# Nanobody mutations against an RDD domain-containing protein

The target, an RDD domain-containing protein: MYELTKKRAKALLIDSAIATTVSFALEPLLKKKIKSPFFHAMVSPHLVFWGLEYAQLRMNGQTAGQKMMGIALKDEAGGELSSEQILKHIVYRDTIGPLMYAKDRSRYDKYKGEKYPNDLYAHTVVEKVD

The starting nanobody (both chains are numbered sequentially): EVQLVESGGRLVRTGGSLRLSCAASGYTGGIYFMGWFRQAPGKEREVVAAISSLGGRTWYADSVKGRFTISRDNAKNTVYLQMNSLKPEDTAVYYCARSGPFSVDPDVEKLFPYWGQGTQVTVSS

This is the structural model for those sequences.
């Protein structure tokens, strides 16, 4: 596994832990309006994860996990990272991207972990920024 | 598309144990949760357990708490349902399901666009 691929995976784990913690902290407030135990266990943490991810990438080009791993999401052409690119990057990762990767894993070897199907779709790249 | 294949359903005696497996074919990366549902003859399909890709958080229906355990092996892309202390009331077709992104619906079943074909569990007296 490429070093950059390992850093991307570790960043997601860190971001997942943060989102889980934030979701627990928000639960008492959300319980005032939403009573479903299933919602608080399954749905809420995922919404928190996606909201935090979008906000952090929009503000800094990095999630907290990415910053800790020394990587950042960037526009592939070196320009400004747009809101549209961030949304495409996230949505494709959690929908079609995994399927496209499974169809031809070796296609992405030339990128050495900098681009996966969601990055190609969104015209983004993940790079080291140490 | 994600394909889910359940296995392990069979006939067991009351008080017995059984482990169901749900193998996901294709790449199933991303942020999601998995659920086990069951449908007994003449009844509505109901969620019995769920597990999240975020921190391994779990949820169980009251009817199975303490008896069923959901777990995940990320390396094999497989979710398990360990069923202990089985009762005749647990007799049903068991389905594995995977959540979609951004789904928010009071109907839990509608949170899961991806389903397996089901595996029959029968608990005899």
């Amino acid at each position: 596994m490429y070093e950059l691929t390992k850093k991307r995976a570790k960043a997601l784990l860190i971001d997942s832990a943060i989102a889980t913690t934030v979701s627990f902290a928000l639960e008492p407030l959300l319980k005032k309006k939403i009573k479903s135990p299933f919602f608080h266990a399954m749905v809420s943490p995922h919404l928190v994860f996606w909201g935090l991810e979008y906000a952090q990438l929009r503000m800094n080009g990095q999630t907290a996990g990415q910053k800790m791993m020394g990587i950042a999401l960037k526009d592939e052409a070196g320009g400004e990272l747009s809101s549209e690119q961030i949304l495409k990057h996230i949505v494709y990762r959690d929908t079609i991207g995994p399927l496209m990767y499974a169809k031809d894993r070796s296609r992405y070897d030339k990128y050495k972990g900098e681009k996966y199907p969601n990055d190609l779709y969104a015209h983004t790249v993940v790079e080291k920024v140490d | 598309e994600v394909q889910l294949v359940e296995s392990g359903g069979r006939l067991v005696r009351t008080g017995g144990s059984l482990r169901l497996s749900c193998a996901a074919s294709g790449y199933t990366g991303g942020i999601y949760f998995m659920g086990w549902f069951r449908q007994a003859p003449g009844k509505e399909r109901e969620v019995v357990a769920a597990i999240s890709s975020l921190g391994g958080r779990t949820w169980y229906a009251d009817s199975v708490k303490g008896r069923f355990t959901i777990s995940r092996d990320n390396a094999k892309n497989t979710v398990y349902l360990q069923m202990n202390s089985l009762k005749p009331e647990d007799t049903a077709v068991y389905y594995c399901a995977r959540s979609g992104p951004f789904s928010v619906d009071p109907d839990v079943e509608k949170l899961f666009p991806y389903w397996g074909q089901g595996t029959q569990v029968t608990v005899s007296s």

Nothing here comes from an experiment: the structures and all effects on binding are a model's predictions.

## Round 1: Tyr27Arg

Tyr27Arg, in CDR1, leaves the nanobody about as likely to bind, by the model, and is not kept. The tyrosine lies against target Pro98 and Tyr101, whereas arginine hydrogen-bonds to the backbone of target Thr95. One interaction may compensate for the other, although several contacts elsewhere also change.

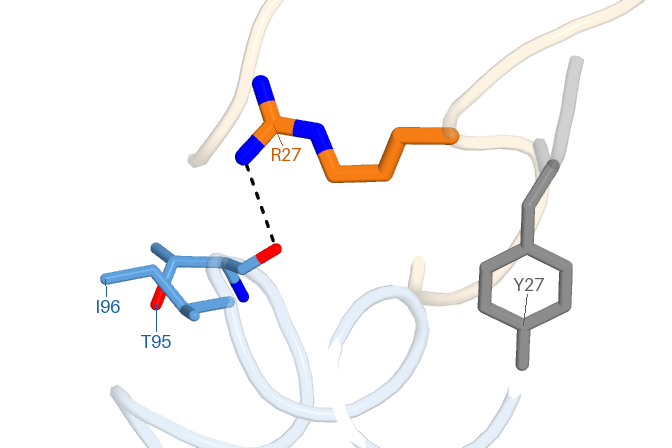
Tyr27Arg near target Thr95 and Ile96, with the old binder laid onto the new pose, the old side chain gray, the new one orange and target residues blue. Only one of the repeated predictions is pictured each time, with dashes for its possible hydrogen bonds; the text counts only contacts that most of the models share.

## Round 2: Val108Trp

The calculation strongly disfavors Val108Trp in CDR3. Valine rests against target Phe38, but with tryptophan the model cannot place the nanobody reliably. There are no new contacts to interpret, though a plausible inference is that the double ring needs more room than this site offers.

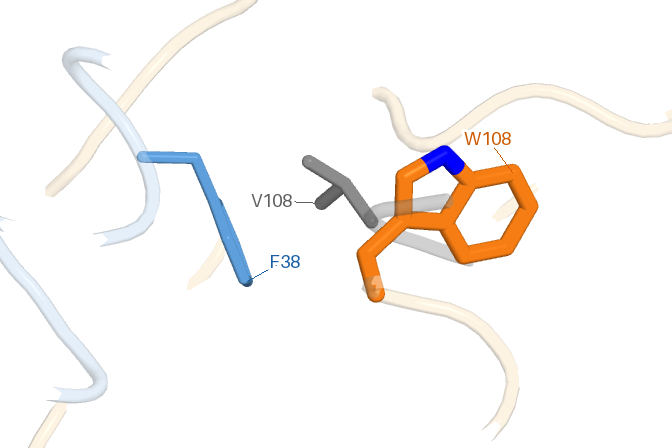
Val108Trp beside target Phe38.

## Round 3: Arg57Ser

With Arg57Ser in CDR2, the nanobody is less likely to bind, by the model. Arginine lies along target Phe24, Ala41 and Met42 and forms a salt bridge with target Glu27. Serine only grazes Met42. It is probably too short to cover this patch, but because size and charge change together, this round cannot separate their effects.

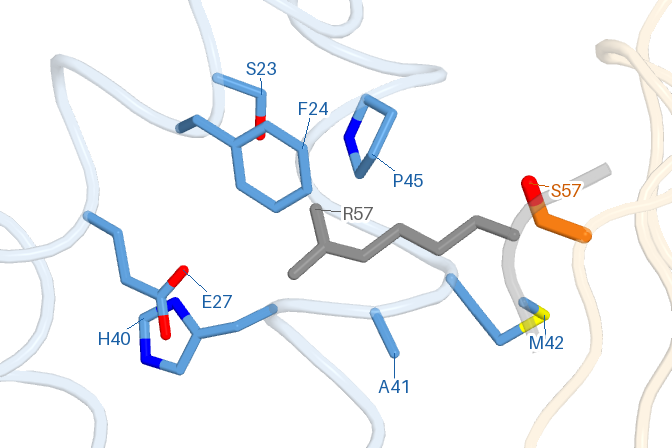
Arg57Ser with target Phe24, Glu27, Ala41 and Met42.

## Round 4: Gly29Phe and Arg57Ile

Gly29Phe in CDR1 and Arg57Ile in CDR2 are, as a pair, heavily disfavored by the calculation. Beforehand, the glycine just brushes target Pro98 and the arginine supplies its packing and salt bridge. Afterward, no dependable arrangement of the complex emerges. Phenylalanine might restrict the loop, or branched isoleucine might fit poorly; either mutation could be responsible.

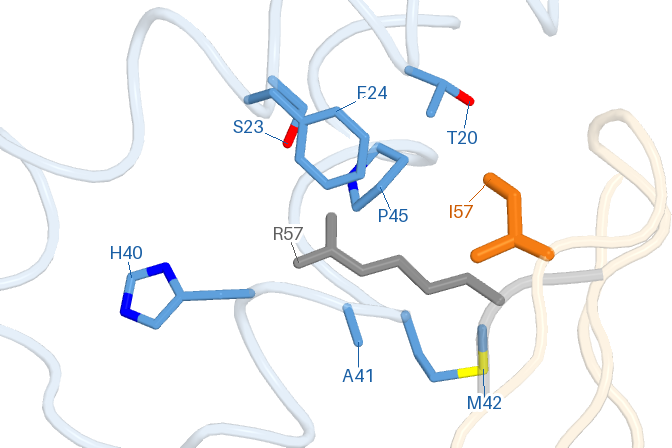
Arg57Ile with target Phe24, Ala41, Met42 and Pro45.

## Round 5: Ile51Phe

Ile51Phe in CDR2 makes binding less likely in the model. Both side chains make only marginal contact with target Met42, so the effect seems indirect. Despite some gains elsewhere, binder Ile31 and Tyr32 lose their backbone hydrogen bonds to target Asp94 and His46, and binder Phe33 leaves target Phe38. The larger ring may disturb neighboring CDR1.

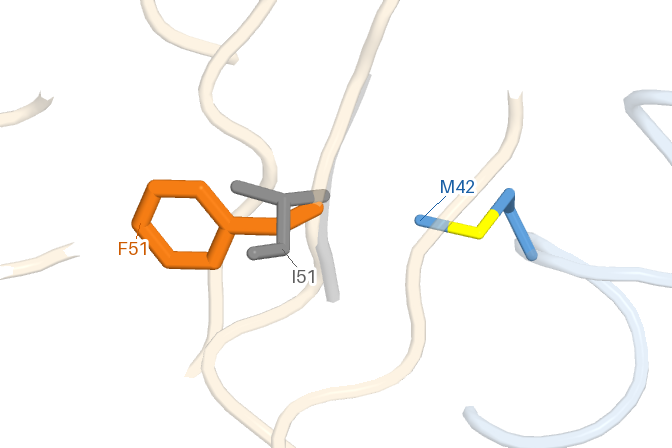
Ile51Phe near target Met42.

## Round 6: Val108Met

Val108Met in CDR3 is strongly disfavored by the calculation. In place of valine's contact with target Phe38, there is no trustworthy binding geometry at all. Flexible methionine and rigid tryptophan thus fare alike, which suggests that being hydrophobic is not enough here and that valine's compact shape matters.

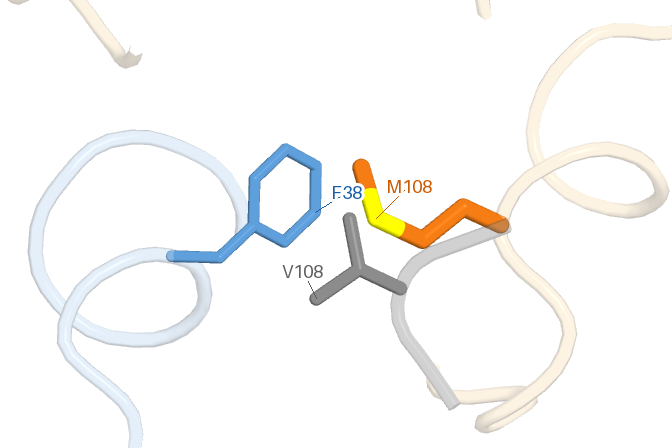
Val108Met beside target Phe38.

## Round 7: Tyr27Met and Ser103Arg

Tyr27Met in CDR1 and Ser103Arg in CDR3 are together favored by the calculation, and this variant replaces the starting nanobody as the working design. Methionine gives up tyrosine's packing against target Pro98 and Tyr101, and only skims target Thr95 and Pro98. At binder position 103, serine lightly touches target Val43, while arginine lightly touches both Val43 and Leu47. These sparse contacts do not explain the gain, and neither mutation can be credited alone.

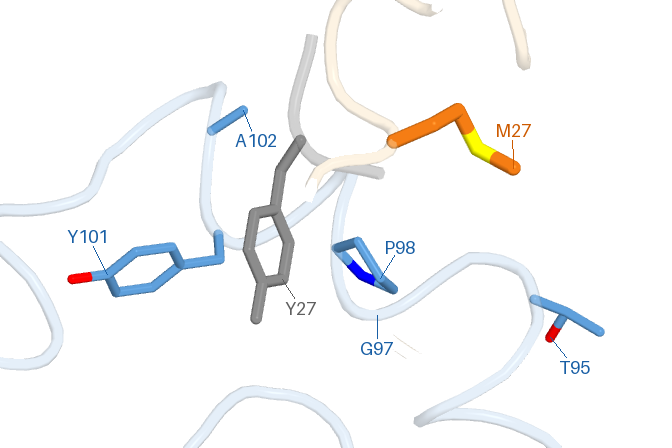
Tyr27Met with target Thr95, Pro98 and Tyr101.

## Round 8: Arg57Tyr and Pro101Glu

Combining Arg57Tyr in CDR2 with Pro101Glu in CDR3 makes the nanobody much less likely to bind than the working design, by the model. Tyrosine settles against target Thr20 and Pro45, replacing arginine's contacts with target Glu27, Ala41 and Met42. Proline sits among target Trp50, Val91, Asp94 and Thr95, whereas glutamate scarcely reaches Val91 and Thr95. Binder Phe102 also loses target Ile90 and Val91. A negative charge may suit this partly nonpolar patch beside Asp94 poorly, though this round alone cannot assign the cause.

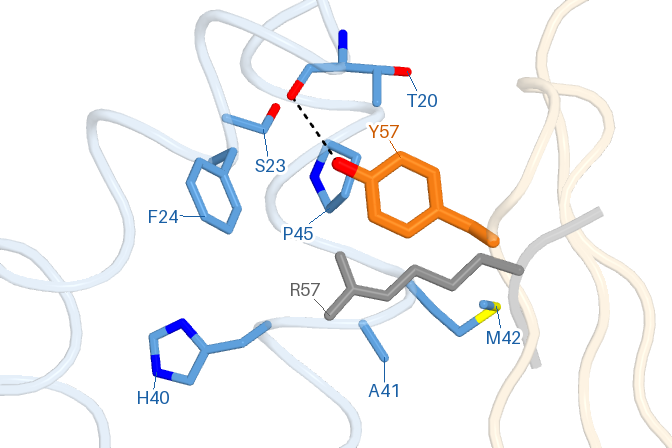
Arg57Tyr with target Thr20, Ala41, Met42 and Pro45.

## Round 9: Ile31His

The calculation disfavors Ile31His in CDR1. Histidine keeps isoleucine's packing against target Phe49, Trp50 and Asp94, retains the backbone hydrogen bond to Asp94, and adds another bond to that residue. Elsewhere, the backbone link between binder Gly26 and target Leu99 disappears. The extra hydrogen bond may not repay the cost of burying a polar ring against aromatic residues.

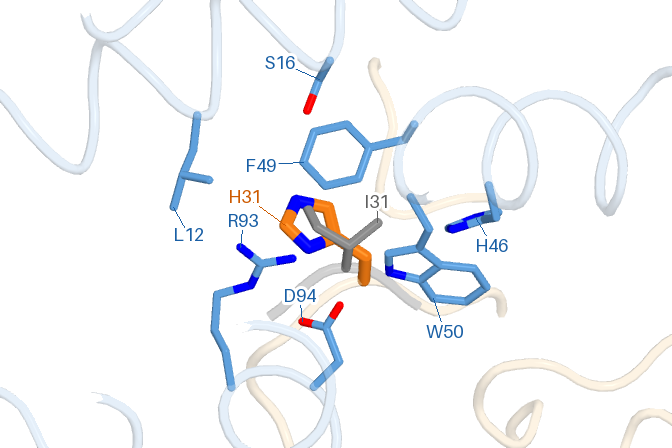
Ile31His with target Phe49, Trp50 and Asp94.

## Round 10: Gly29Arg and Arg98Lys

With Gly29Arg in CDR1 and Arg98Lys in CDR3, modelled binding becomes far less likely. Binder position 29 merely trades a faint contact with target Pro98 for one with target Thr95. Binder Arg98 hydrogen-bonds to the backbone of target Asp94, but lysine makes no lasting contact with the target. Keeping the charge may be no substitute for arginine's reach and geometry, although losing the glycine could also contribute.

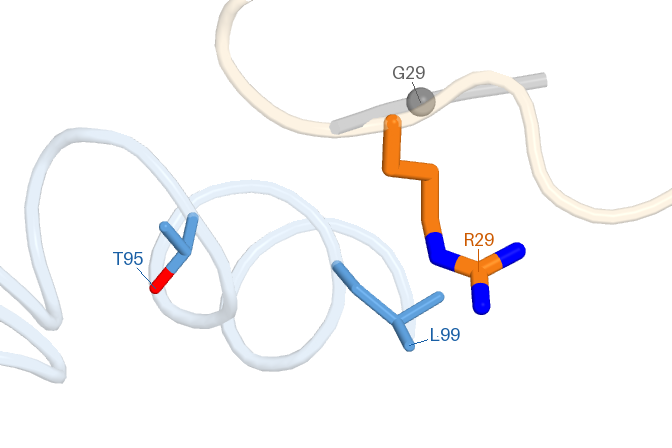
Gly29Arg near target Thr95 and Leu99, with the old binder laid onto the new pose.

## Round 11: Tyr32Trp

Tyr32Trp in CDR1 is sharply disfavored by the calculation. Tyrosine contributes a backbone hydrogen bond to target His46, while tryptophan presses against target His46 and Trp50. The nanobody shifts, with binder Ile31 losing target Phe49 and Trp50 and binder Gly26 losing its bond to target Leu99. The larger ring appears to win its contacts at its neighbors' expense.

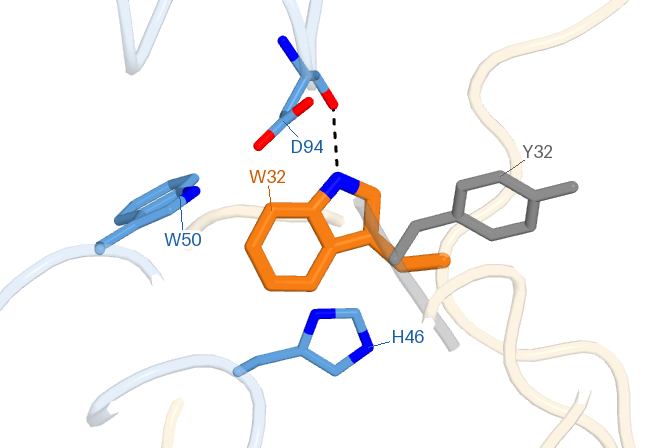
Tyr32Trp with target His46, Trp50 and Asp94.

## Round 12: Leu54Arg and Tyr114Ala

Leu54Arg in CDR2 and Tyr114Ala in CDR3 leave the nanobody much less likely to bind, according to the model. Leucine nestles among target Ser16, Pro45, His46 and Phe49, and the tyrosine only brushes target Thr95. The variant's position on the target is too uncertain to interpret. A charge in leucine's largely nonpolar site is one possible cause, and loss of the tyrosine's support for CDR3 is another.

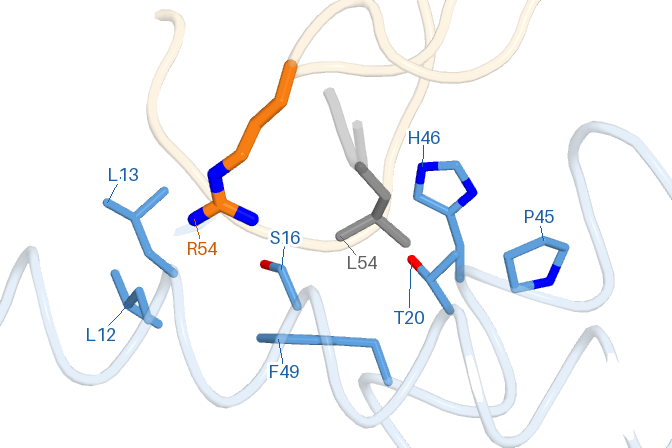
Leu54Arg near target Ser16, Pro45, His46 and Phe49, with the variant laid onto the earlier design's pose.

## Round 13: Phe33Thr and Leu111Phe

The calculation strongly disfavors Phe33Thr in CDR1 paired with Leu111Phe in CDR3. Binder Phe33 spans target Phe38, Met42, Val43 and His46; threonine retains the Met42 contact and hydrogen-bonds to His46. At binder position 111, phenylalanine extends leucine's contact with target Phe38 to Met42 and Val43. Meanwhile, binder Ile31 loses target Trp50, and binder Tyr32 loses its backbone bond. A ring added in CDR3 apparently does not replace one removed from CDR1, though neither change is tested alone.

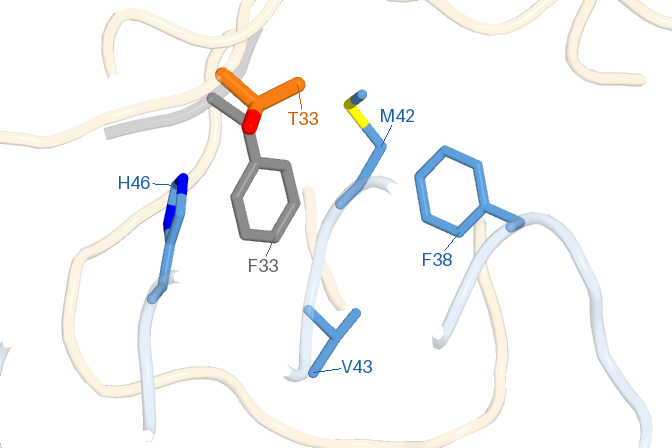
Phe33Thr with target Phe38, Met42, Val43 and His46.

## Round 14: Trp59Ile and Arg98Tyr

By the model, binding is far less likely with Trp59Ile in CDR2 and Arg98Tyr in CDR3. Isoleucine keeps tryptophan's contacts with target Pro37 and Phe38 and exchanges Ala41 for Met42. Tyrosine loses arginine's hydrogen bond to the backbone of target Asp94 and finds no stable partner on the target. Binder Ile31 loses its bond to Asp94 as well. Both replacements of Arg98 therefore accompany large setbacks, which suggests a role for this arginine without isolating it.

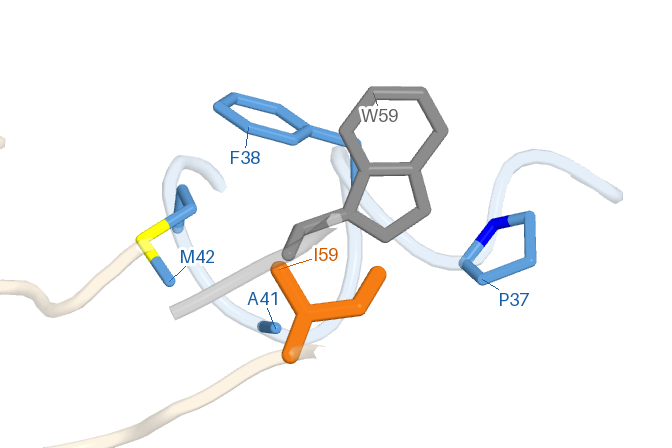
Trp59Ile with target Pro37, Phe38, Ala41 and Met42.

## Round 15: Phe33Pro

Phe33Pro in CDR1 is heavily disfavored by the calculation. The aromatic ring that covers target Phe38, Met42, Val43 and His46 is gone, and the model finds no convincing way to seat the variant. Proline also constrains the backbone and lacks an amide hydrogen, so distortion of the nanobody may add to the lost packing.

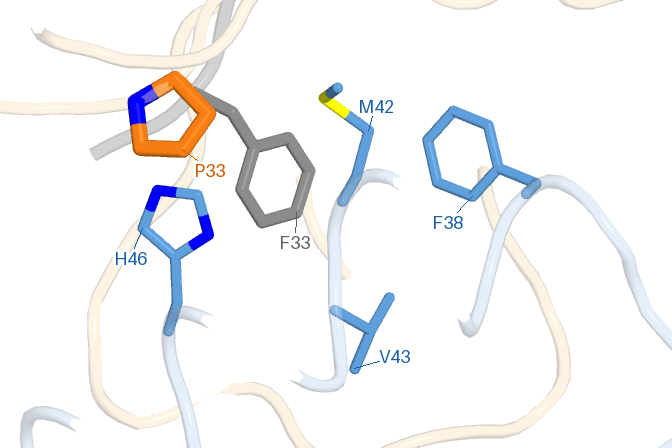
Phe33Pro near target Phe38, Met42, Val43 and His46, with the variant laid onto the earlier design's pose.

## Round 16: Arg57Tyr

Arg57Tyr in CDR2, on its own, makes the nanobody more likely to bind, by the model, and joins the working design. Arginine's salt bridge to target Glu27 and packing against target Ala41 and Met42 give way to a ring lying on Met42 and Pro45. Binder Trp59 also gains target Met42, but it does so in many disfavored variants too.

The salt bridge is thus dispensable in the model. Given the result with serine, the likely requirement is enough side-chain surface to cover this nonpolar patch. The comparison also points to Pro101Glu, alone or in combination with the tyrosine, as the source of the loss in round 8.

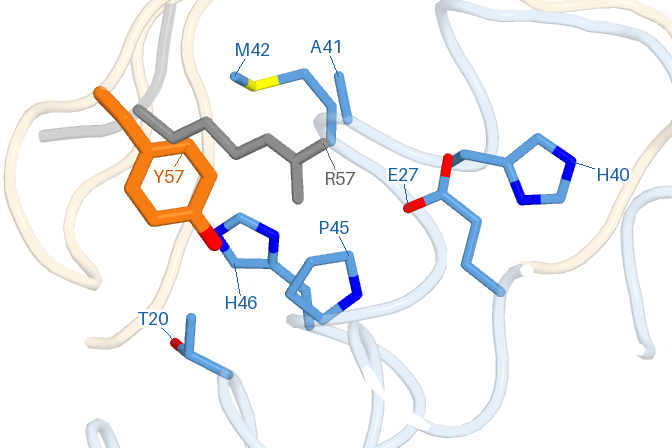
Arg57Tyr with target Glu27, Ala41, Met42 and Pro45.

## The final design

The best design overall carries Tyr27Met, Arg57Tyr and Ser103Arg. The calculation strongly favors it over the starting nanobody and predicts its interface with confidence.

Its sequence: EVQLVESGGRLVRTGGSLRLSCAASGMTGGIYFMGWFRQAPGKEREVVAAISSLGGYTWYADSVKGRFTISRDNAKNTVYLQMNSLKPEDTAVYYCARSGPFRVDPDVEKLFPYWGQGTQVTVSS

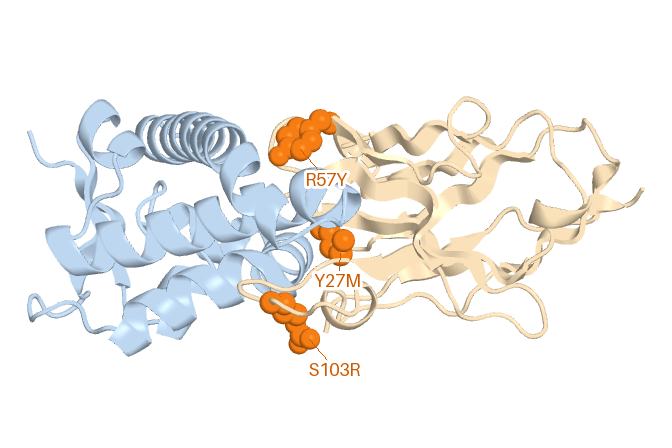
The whole final complex, with the target pale blue, the binder pale orange and the side chains that differ from the start as orange spheres.

## What this target wants from a binder

The predictions favor nonpolar coverage of the target's helical surface. Around target Phe38 and Met42, the binder supplies aromatic Phe33, Trp59 and Phe112 alongside small Val47, Ala50 and Val108. Binder Leu54 and Tyr57 extend this coverage to target Pro45. Position 108 appears to need a compact side chain, while at position 57 tyrosine is preferred to arginine, and arginine to serine.

Around target Trp50, the favored designs keep hydrophobic binder residues Ile31, Pro101 and Phe102. They also keep hydrogen bonds from binder Gly26 to target Leu99, from binder Ile31 and Arg98 to target Asp94, and from binder Tyr32 and Ser52 to target His46. Binder Met27 and Arg103 are favored as a pair, for reasons their contacts leave unclear.

In the binder, the predictions argue against extra bulk at positions 32, 51 and 108, histidine at 31 and proline at 33. Charges at 54 and 101 and replacements of Gly29 or Arg98 also look unfavorable, although that evidence comes from paired mutations. Throughout, a new contact is worth weighing against the packing and hydrogen bonds it displaces.